Designing a nanobody against a RelE/ParE family toxin

A lone tryptophan sits on a strand near the start of this target, a type II toxin-antitoxin system RelE/ParE family toxin from Verrucomicrobiota. Beside that strand lie helices that mix hydrophobic and charged side chains. The binder was a 126-residue nanobody, and numbering is sequential along each chain.

Target sequence: MARVIWAETALRDLESIAEYIELEDPTAAKRVVRRVFEKTDQLIDFPESGSVPKLLRGTPYRRLISKPVLIYYRIEDEVAYVVHIVKEERAFDLSRIVESQK

Starting nanobody: QVQLQESGGGLVQAGGSLRLSCAASGGTDRIVYLAWFRQAPGKAREFAAGILTIGDITDYEDSVKGRFTISRDNAKNTMYLQMNSLKPEDTAVYYCAAARTLDTSGLKSPSGFYYWGKGTQVTVSS

In silico complex, binder last:
Amino acid sequence: MARVIWAETALRDLESIAEYIELEDPTAAKRVVRRVFEKTDQLIDFPESGSVPKLLRGTPYRRLISKPVLIYYRIEDEVAYVVHIVKEERAFDLSRIVESQK
Amino acid sequence: QVQLQESGGGLVQAGGSLRLSCAASGGTDRIVYLAWFRQAPGKAREFAAGILTIGDITDYEDSVKGRFTISRDNAKNTMYLQMNSLKPEDTAVYYCAAARTLDTSGLKSPSGFYYWGKGTQVTVSS
Repeated sequence: MARVIWAETALRDLESIAEYIELEDPTAAKRVVRRVFEKTDQLIDFPESGSVPKLLRGTPYRRLISKPVLIYYRIEDEVAYVVHIVKEERAFDLSRIVESQK
Repeated sequence: QVQLQESGGGLVQAGGSLRLSCAASGGTDRIVYLAWFRQAPGKAREFAAGILTIGDITDYEDSVKGRFTISRDNAKNTMYLQMNSLKPEDTAVYYCAAARTLDTSGLKSPSGFYYWGKGTQVTVSS
């Protein structure tokens, strides 16, 4: 079983997305947040359940989908680190992954 | 540094109500999870209720569900615990706790929290 630890950058990403959705629909914003945590909780038992995008092959990084967001995490030992959350429509940016590791 | 101060404890008869407050200061914009723990005499400190600051998602220990309500007022940097239908077994020192990092596997353990208040006594008489 793995620990699931959120990087500060991932928490701020989710907060920004939730605040944006909240402007129109506070109930939907809460629902998105709950779904993200439900999805990342599956990493406790199945840390390798996320997909590996082409650009991240050979790295410890993986991705989960929790519409409308993508959840990027890395596996190190028995820990899944949630590092970045983006809206599904945005292009992936490797520099944001590197910044979260600092 | 985050500082936490509890208030609102006291003596109450069984069936009564109390509202605890936890005022937070010192870098509160980075707090991601807030919780109430309680410690009865001679017992370990135990999770009672928690709230995720993103989305105000709440969680409760089974013995308090339906009787306790955790909430917060972001503008005042204050968390609350409304305690209704109090029982003598609720007698404990209640502690406010805060985390700036989130280990979702450890949110019901004292080891998941770095910042603590000094505690407030709640005594429920029969």

All structures were computed, and every gain, loss or tie in binding was judged by computation rather than measured.

At the outset, the binder's CDR3 ran along the strand, with Leu102 and Thr104 making backbone hydrogen bonds to the target's Trp6 and Val4. In CDR2, Leu52, Ile54 and Ile57 lay against the helices, while in CDR1, Val32 touched the target's Leu11 and Arg30 formed a salt bridge with its Glu8. Each round made replacements in the best binder so far, which I call the template.

Round one put glutamate in place of Asp103 and leucine in place of Thr104, and the binder was predicted to outbind the starting design. Glu103 kept the salt bridge to the target's Arg3 and the contact with Ile5, and now also packed along the arginine. Leu104 kept its backbone bond, but where threonine had packed only on the target's Phe37, leucine also reached Val4, Trp6, Thr40 and Asp41. A larger hydrophobic group plausibly filled the space between strand and helix better, though the credit cannot be divided. Both went into the template.

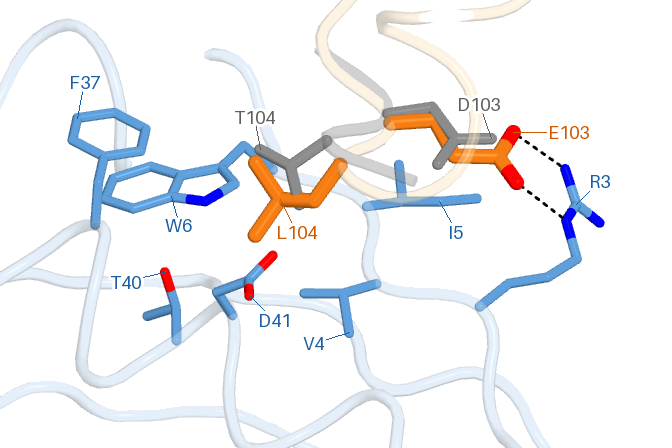
Glutamate in place of Asp103 and leucine in place of Thr104 near the target's Arg3, Trp6 and Phe37, with old side chains gray, new ones orange and target residues blue. In every panel, a dashed line is a polar contact in that particular model; a bond that most other predictions lack is treated as absent in the text.

Round two tried lysine in place of Arg30 and serine in place of Gly55, and predicted engagement faded sharply. In the template, Arg30 sat near the like-charged Arg12 of the target, and Gly55 just grazed the target's Lys30. The variant could not be placed reliably, and those slight contacts do not explain so large a loss. Neither replacement was kept.

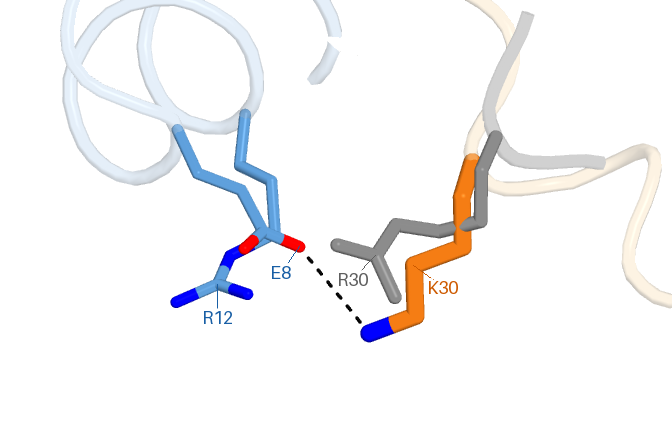
Lysine in place of Arg30, with the target's Glu8 and Arg12.

With valine in place of Leu102 in round three, the modelled complex was less stable. The backbone bond and packing with the target's Trp6 survived, but the contacts with Leu11 and Phe37 went. Valine was probably too short to reach across this hydrophobic cluster, and leucine stayed.

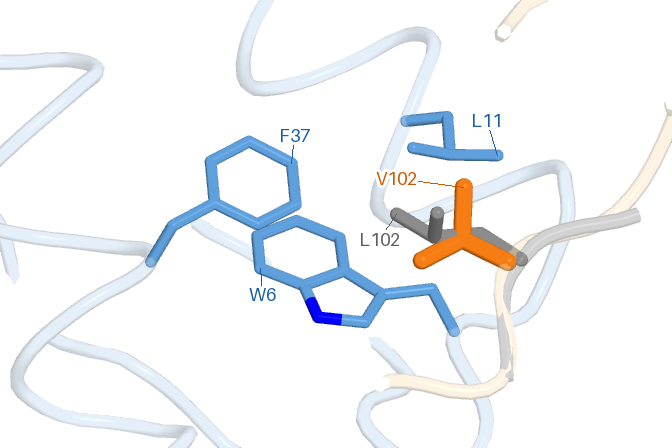
Valine in place of Leu102, with the target's Trp6, Leu11 and Phe37.

Given methionine in place of Leu102 in round four, the binder was predicted to fall far short of the template. Leucine had nestled among the target's Trp6, Leu11 and Phe37, whereas methionine yielded no trustworthy pose. Since it is also hydrophobic and has ample reach, I infer that leucine's branched shape mattered too. The template was unchanged.

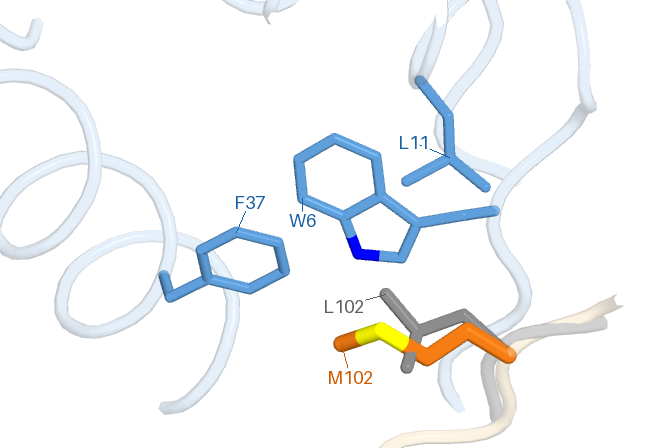
Methionine in place of Leu102, beside the target's Trp6, Leu11 and Phe37.

Round five combined tryptophan in place of Gly55 with glutamate in place of Ile57, and computed engagement dropped steeply. No dependable complex emerged. Ile57 had rested on the target's Lys30, Val33 and Arg34, which might seem to invite an acid, but lysine and arginine also offer long aliphatic stems to pack against. Losing that packing, or forcing a large ring in where glycine had been, could have been responsible. Both were discarded.

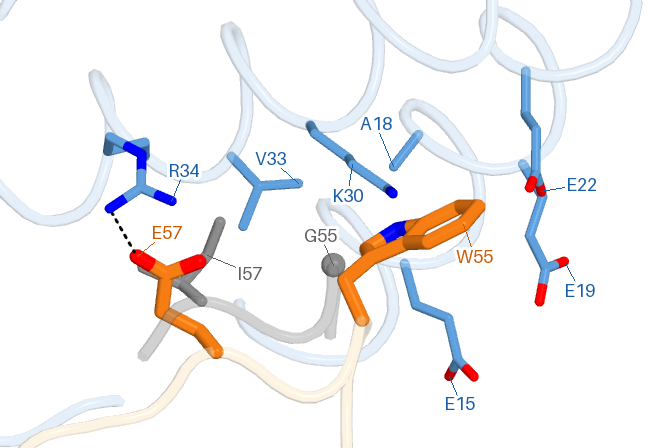
Tryptophan in place of Gly55 and glutamate in place of Ile57, near the target's Glu19, Lys30, Val33 and Arg34.

Once the binder had lysine in place of Thr101, in round six, the complex was predicted to be more stable. Neither residue made steady contact with the target. Nearby, the binder's Leu107 came onto the target's Phe37 as Leu102 left it, hinting at a shift in CDR3, but the contacts do not really account for the gain. Lys101 was carried forward.

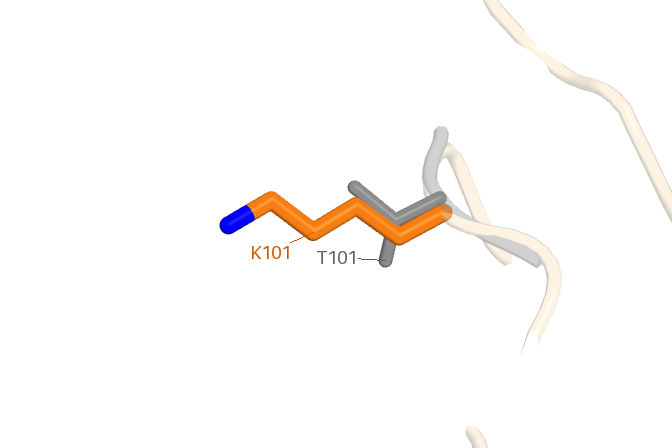
Lysine in place of Thr101, with no target residue close enough to be drawn.

With arginine in place of Ser105 and proline in place of Leu107 in round seven, the modelled binder badly underperformed the template. Ser105 had lain against the target's Ile44 and Leu107 against Phe37, and the variant found no convincing pose. Arginine would bring bulk and charge to a hydrophobic spot, while proline would constrain the loop, so either could have done the damage. Neither was retained.

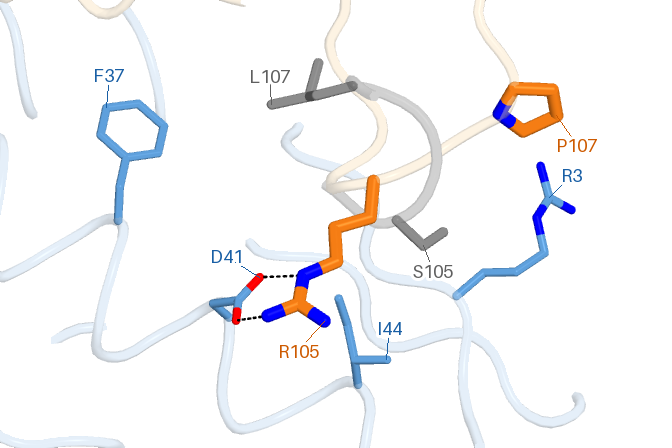
Arginine in place of Ser105 and proline in place of Leu107, with the target's Arg3, Phe37, Asp41 and Ile44.

In round eight, aspartate in place of Leu52 greatly weakened predicted engagement. Leucine had packed on the target's Phe37, and without it the binder could not be positioned with confidence. A carboxylate against that ring would probably shed water without gaining a polar partner. The template kept its leucine.

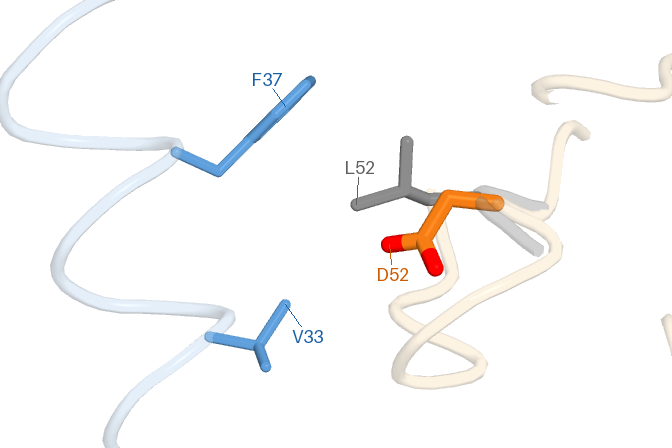
Aspartate in place of Leu52, laid onto the template's pose, with the target's Val33 and Phe37.

Round nine brought methionine in place of Gly55 and valine in place of Ile57, giving a complex computed to be more stable. Where glycine had hardly touched the target, methionine spread over its Ala18, Glu19, Glu22, Ala29, Lys30 and Val33. Val57 gave up Lys30 but held Val33 and Arg34. The binder's Thr58 gained a backbone hydrogen bond to that arginine, and Leu102 returned to the target's Phe37 as Leu107 left. A flexible side chain filling the space between helices is an attractive explanation, though neither replacement was tested alone. The pair entered the template.

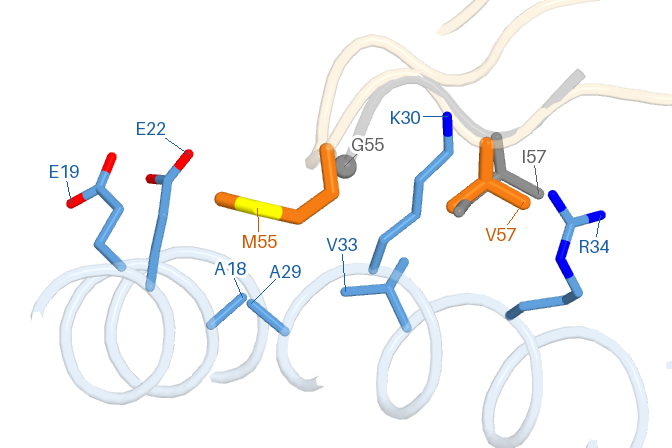
Methionine in place of Gly55 and valine in place of Ile57, among the target's Ala18, Glu22, Ala29, Val33 and Arg34.

Carrying tyrosine in place of Arg30 and leucine in place of Val57, the binder of round ten was predicted to underperform the template. Neither arginine nor tyrosine held a steady target contact. Leu57 added a contact with the target's Lys30, but the binder's Thr58 lost its bond to Arg34, and Ser105 came off the target's Ile44. The larger side chain may have nudged the binder out of position. Both were dropped.

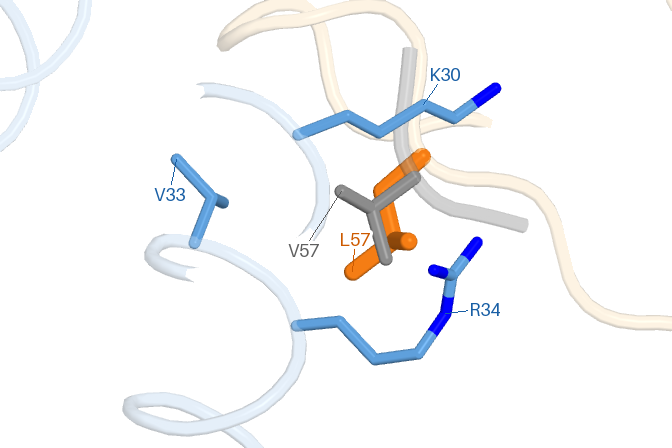
Leucine in place of Val57, with the target's Lys30, Val33 and Arg34.

With serine in place of Arg30 in round eleven, predicted engagement remained about steady. Serine, like arginine, made no lasting contact, although the binder's Leu107 regained the target's Phe37. The arginine seemed to contribute little in this template, but with nothing clearly gained it stayed.

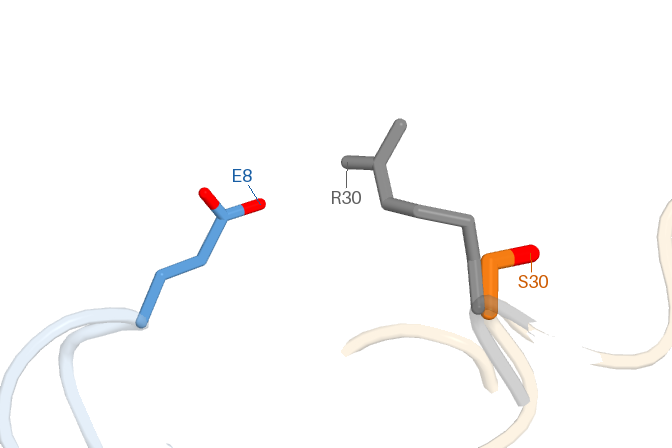
Serine in place of Arg30, with the target's Glu8.

Round twelve paired leucine in place of Val57 with glycine in place of Leu104, and the modelled complex became less stable. Leu57 again reached the target's Lys30, and the binder's Ser105 again left Ile44. Gly104 preserved the backbone bond to the target's Val4 but lost all of leucine's packing, including that on Trp6 and Phe37. The emptied space was a likely cost, though Leu57 may have shared the blame. The template stood.

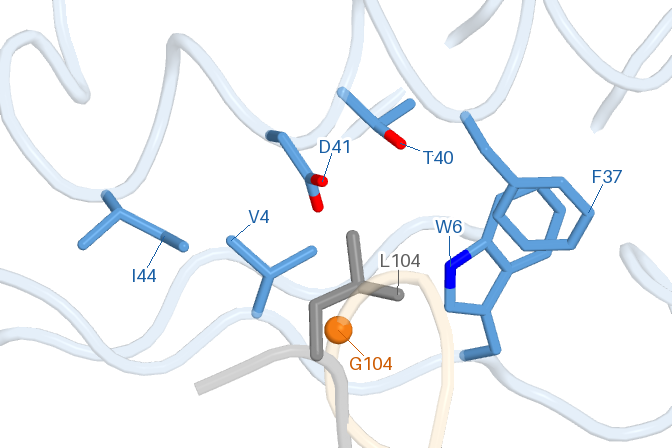
Glycine in place of Leu104, with the target's Val4, Trp6, Phe37, Thr40 and Asp41.

With alanine in place of Leu102 and threonine in place of Ser105 in round thirteen, the binder was computed to trail the template by a wide margin. Ala102 lost the backbone bond to the target's Trp6 and the packing on Phe37, merely brushing Ile5 and Trp6. Thr105 traded the target's Ile44 for hydrogen bonds and packing at Val4. The binder's Lys101 reached the target's Glu8 and Leu11, while Ile54 slipped off Leu11 and Glu15. The binder seemed to have resettled, with new contacts that did not repay the losses, and the variant was set aside.

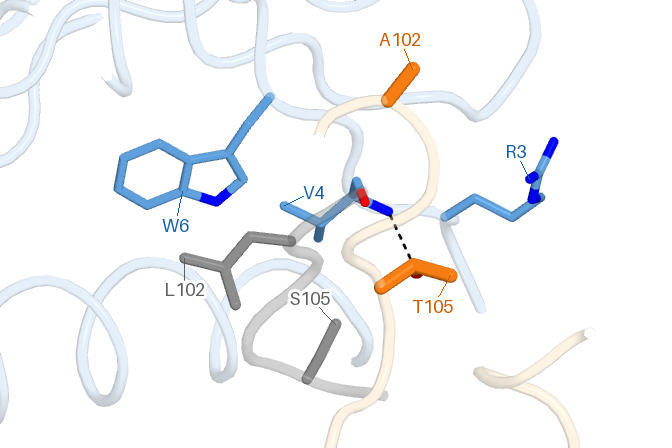
Alanine in place of Leu102 and threonine in place of Ser105, with the template laid onto the new pose, near the target's Arg3, Val4 and Trp6.

Round fourteen used valine in place of Ile54 and valine in place of Leu102, and predicted engagement fell a long way. Val54 held the target's Glu15 and Val33 but lost Leu11. Val102 stayed on the target's Trp6 and touched Leu11 but lost Phe37, and the binder's Ser105 left Ile44. Shortening both side chains probably left the hydrophobic centre underfilled. Neither was adopted.

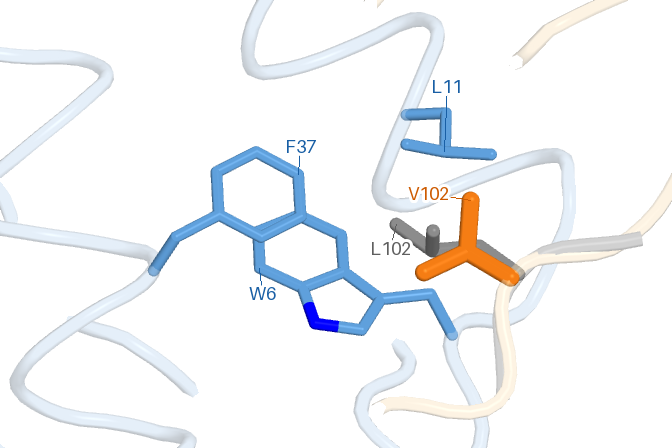
Valine in place of Leu102, against the target's Trp6, Leu11 and Phe37.

Given glutamate in place of Val57 and aspartate in place of Leu102 in round fifteen, the complex was expected to be far less stable. No credible pose remained. Val57 had packed on the target's Val33 and Arg34, and Leu102 on Trp6 and Phe37, so both acids probably faced surfaces better suited to hydrocarbon. The template did not change.

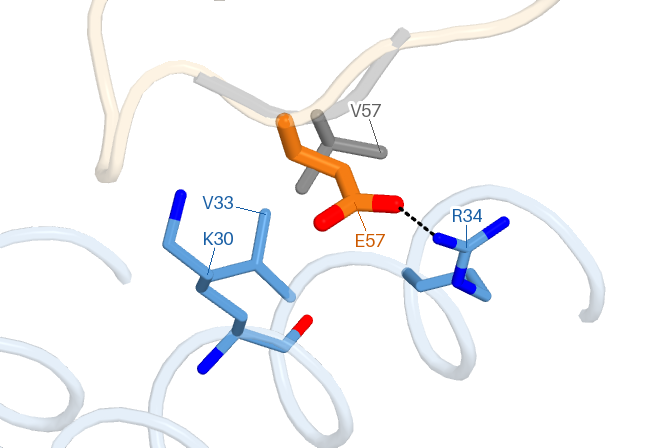
Glutamate in place of Val57, with the target's Lys30, Val33 and Arg34.

With phenylalanine in place of Leu52 in round sixteen, the binder was predicted to outbind the template. Like leucine, it packed on the target's Phe37, now ring against ring. The binder's Leu104 gave up its own contact with that ring, and Ser105 gained a hydrogen bond to the backbone of the target's Val4. A broader nonpolar face presumably covered Phe37 better, which also fits the loss with aspartate. Phe52 joined the template.

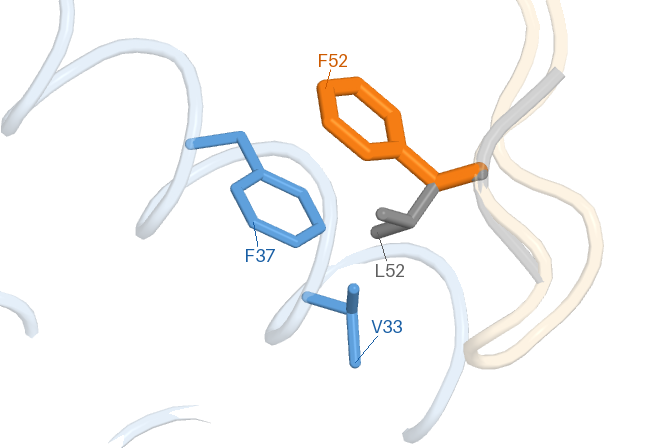
Phenylalanine in place of Leu52, with the target's Val33 and Phe37.

Round seventeen put tryptophan in place of Met55 and isoleucine in place of Leu102, and modelled engagement weakened greatly. Trp55 covered methionine's patch except for the target's Lys30, Ile102 kept all of leucine's partners, and the binder's Ser105 lost its bond to the target's Val4. These modest differences hardly explain the drop, though a rigid ring or a shifted branch point may have fitted less comfortably. Both were rejected.

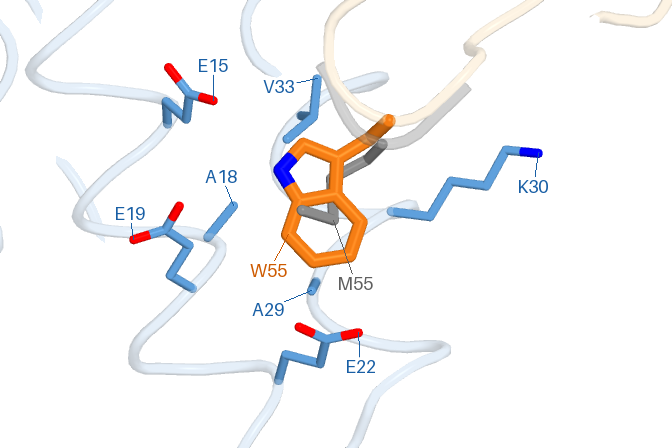
Tryptophan in place of Met55, with the target's Ala18, Glu19, Glu22, Ala29, Lys30 and Val33.

With valine in place of Ile54 and methionine in place of Glu103 in round eighteen, the predicted complex was much less stable. Val54 exchanged the target's Leu11 for Leu14. Met103 still packed on the target's Arg3 and Ile5 but could not form the salt bridge, and the binder's Ser105 again lost its bond to Val4. Either the missing charge or the shorter side chain could have mattered, and neither replacement was kept.

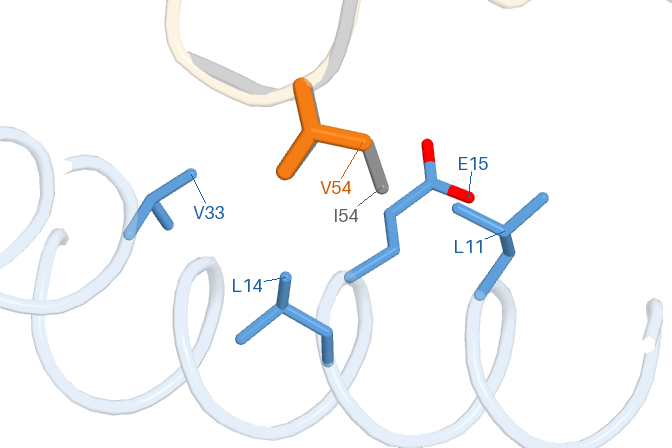
Valine in place of Ile54, with the target's Leu11, Leu14, Glu15 and Val33.

The best design was therefore the one from round sixteen, carrying Phe52, Met55, Val57, Lys101, Glu103 and Leu104. It was predicted to bind far better than the starting nanobody, with a confidently modelled interface.

Final nanobody: QVQLQESGGGLVQAGGSLRLSCAASGGTDRIVYLAWFRQAPGKAREFAAGIFTIMDVTDYEDSVKGRFTISRDNAKNTMYLQMNSLKPEDTAVYYCAAARKLELSGLKSPSGFYYWGKGTQVTVSS

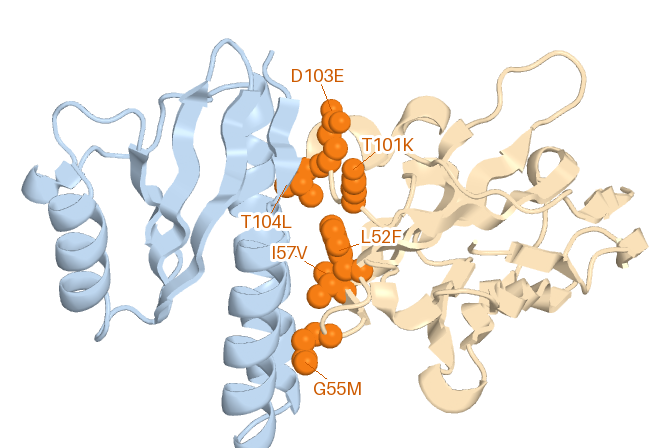
The whole final complex, with the target pale blue, the binder pale orange and side chains that differ from the start as orange spheres.

The predictions favor a binder whose CDR3 pairs its backbone with the target's Val4 and Trp6 and fills the hydrophobic surface alongside. Leucine suited binder position 102, among the target's Trp6, Leu11 and Phe37, and every variant that changed it fared worse. They also favor leucine at 104, an acid at 103 facing the target's Arg3, and a small serine at 105. Lysine helped at 101 for unclear reasons, while position 30 tolerated serine, even though Arg30 paired with the target's Glu8 in the final model.

In CDR2, the predictions favor an aromatic ring at 52 against the target's Phe37, isoleucine at 54 reaching its Leu11, flexible methionine at 55 between the helices, and compact valine at 57 on its Val33 and Arg34. They argue most directly against an acid at 52 and against shortening or reshaping Leu102. Acids at 57 or 102, leucine at 57, tryptophan at 55, valine at 54, and arginine at 105 with proline at 107 also look best avoided, although these were only tried in combination.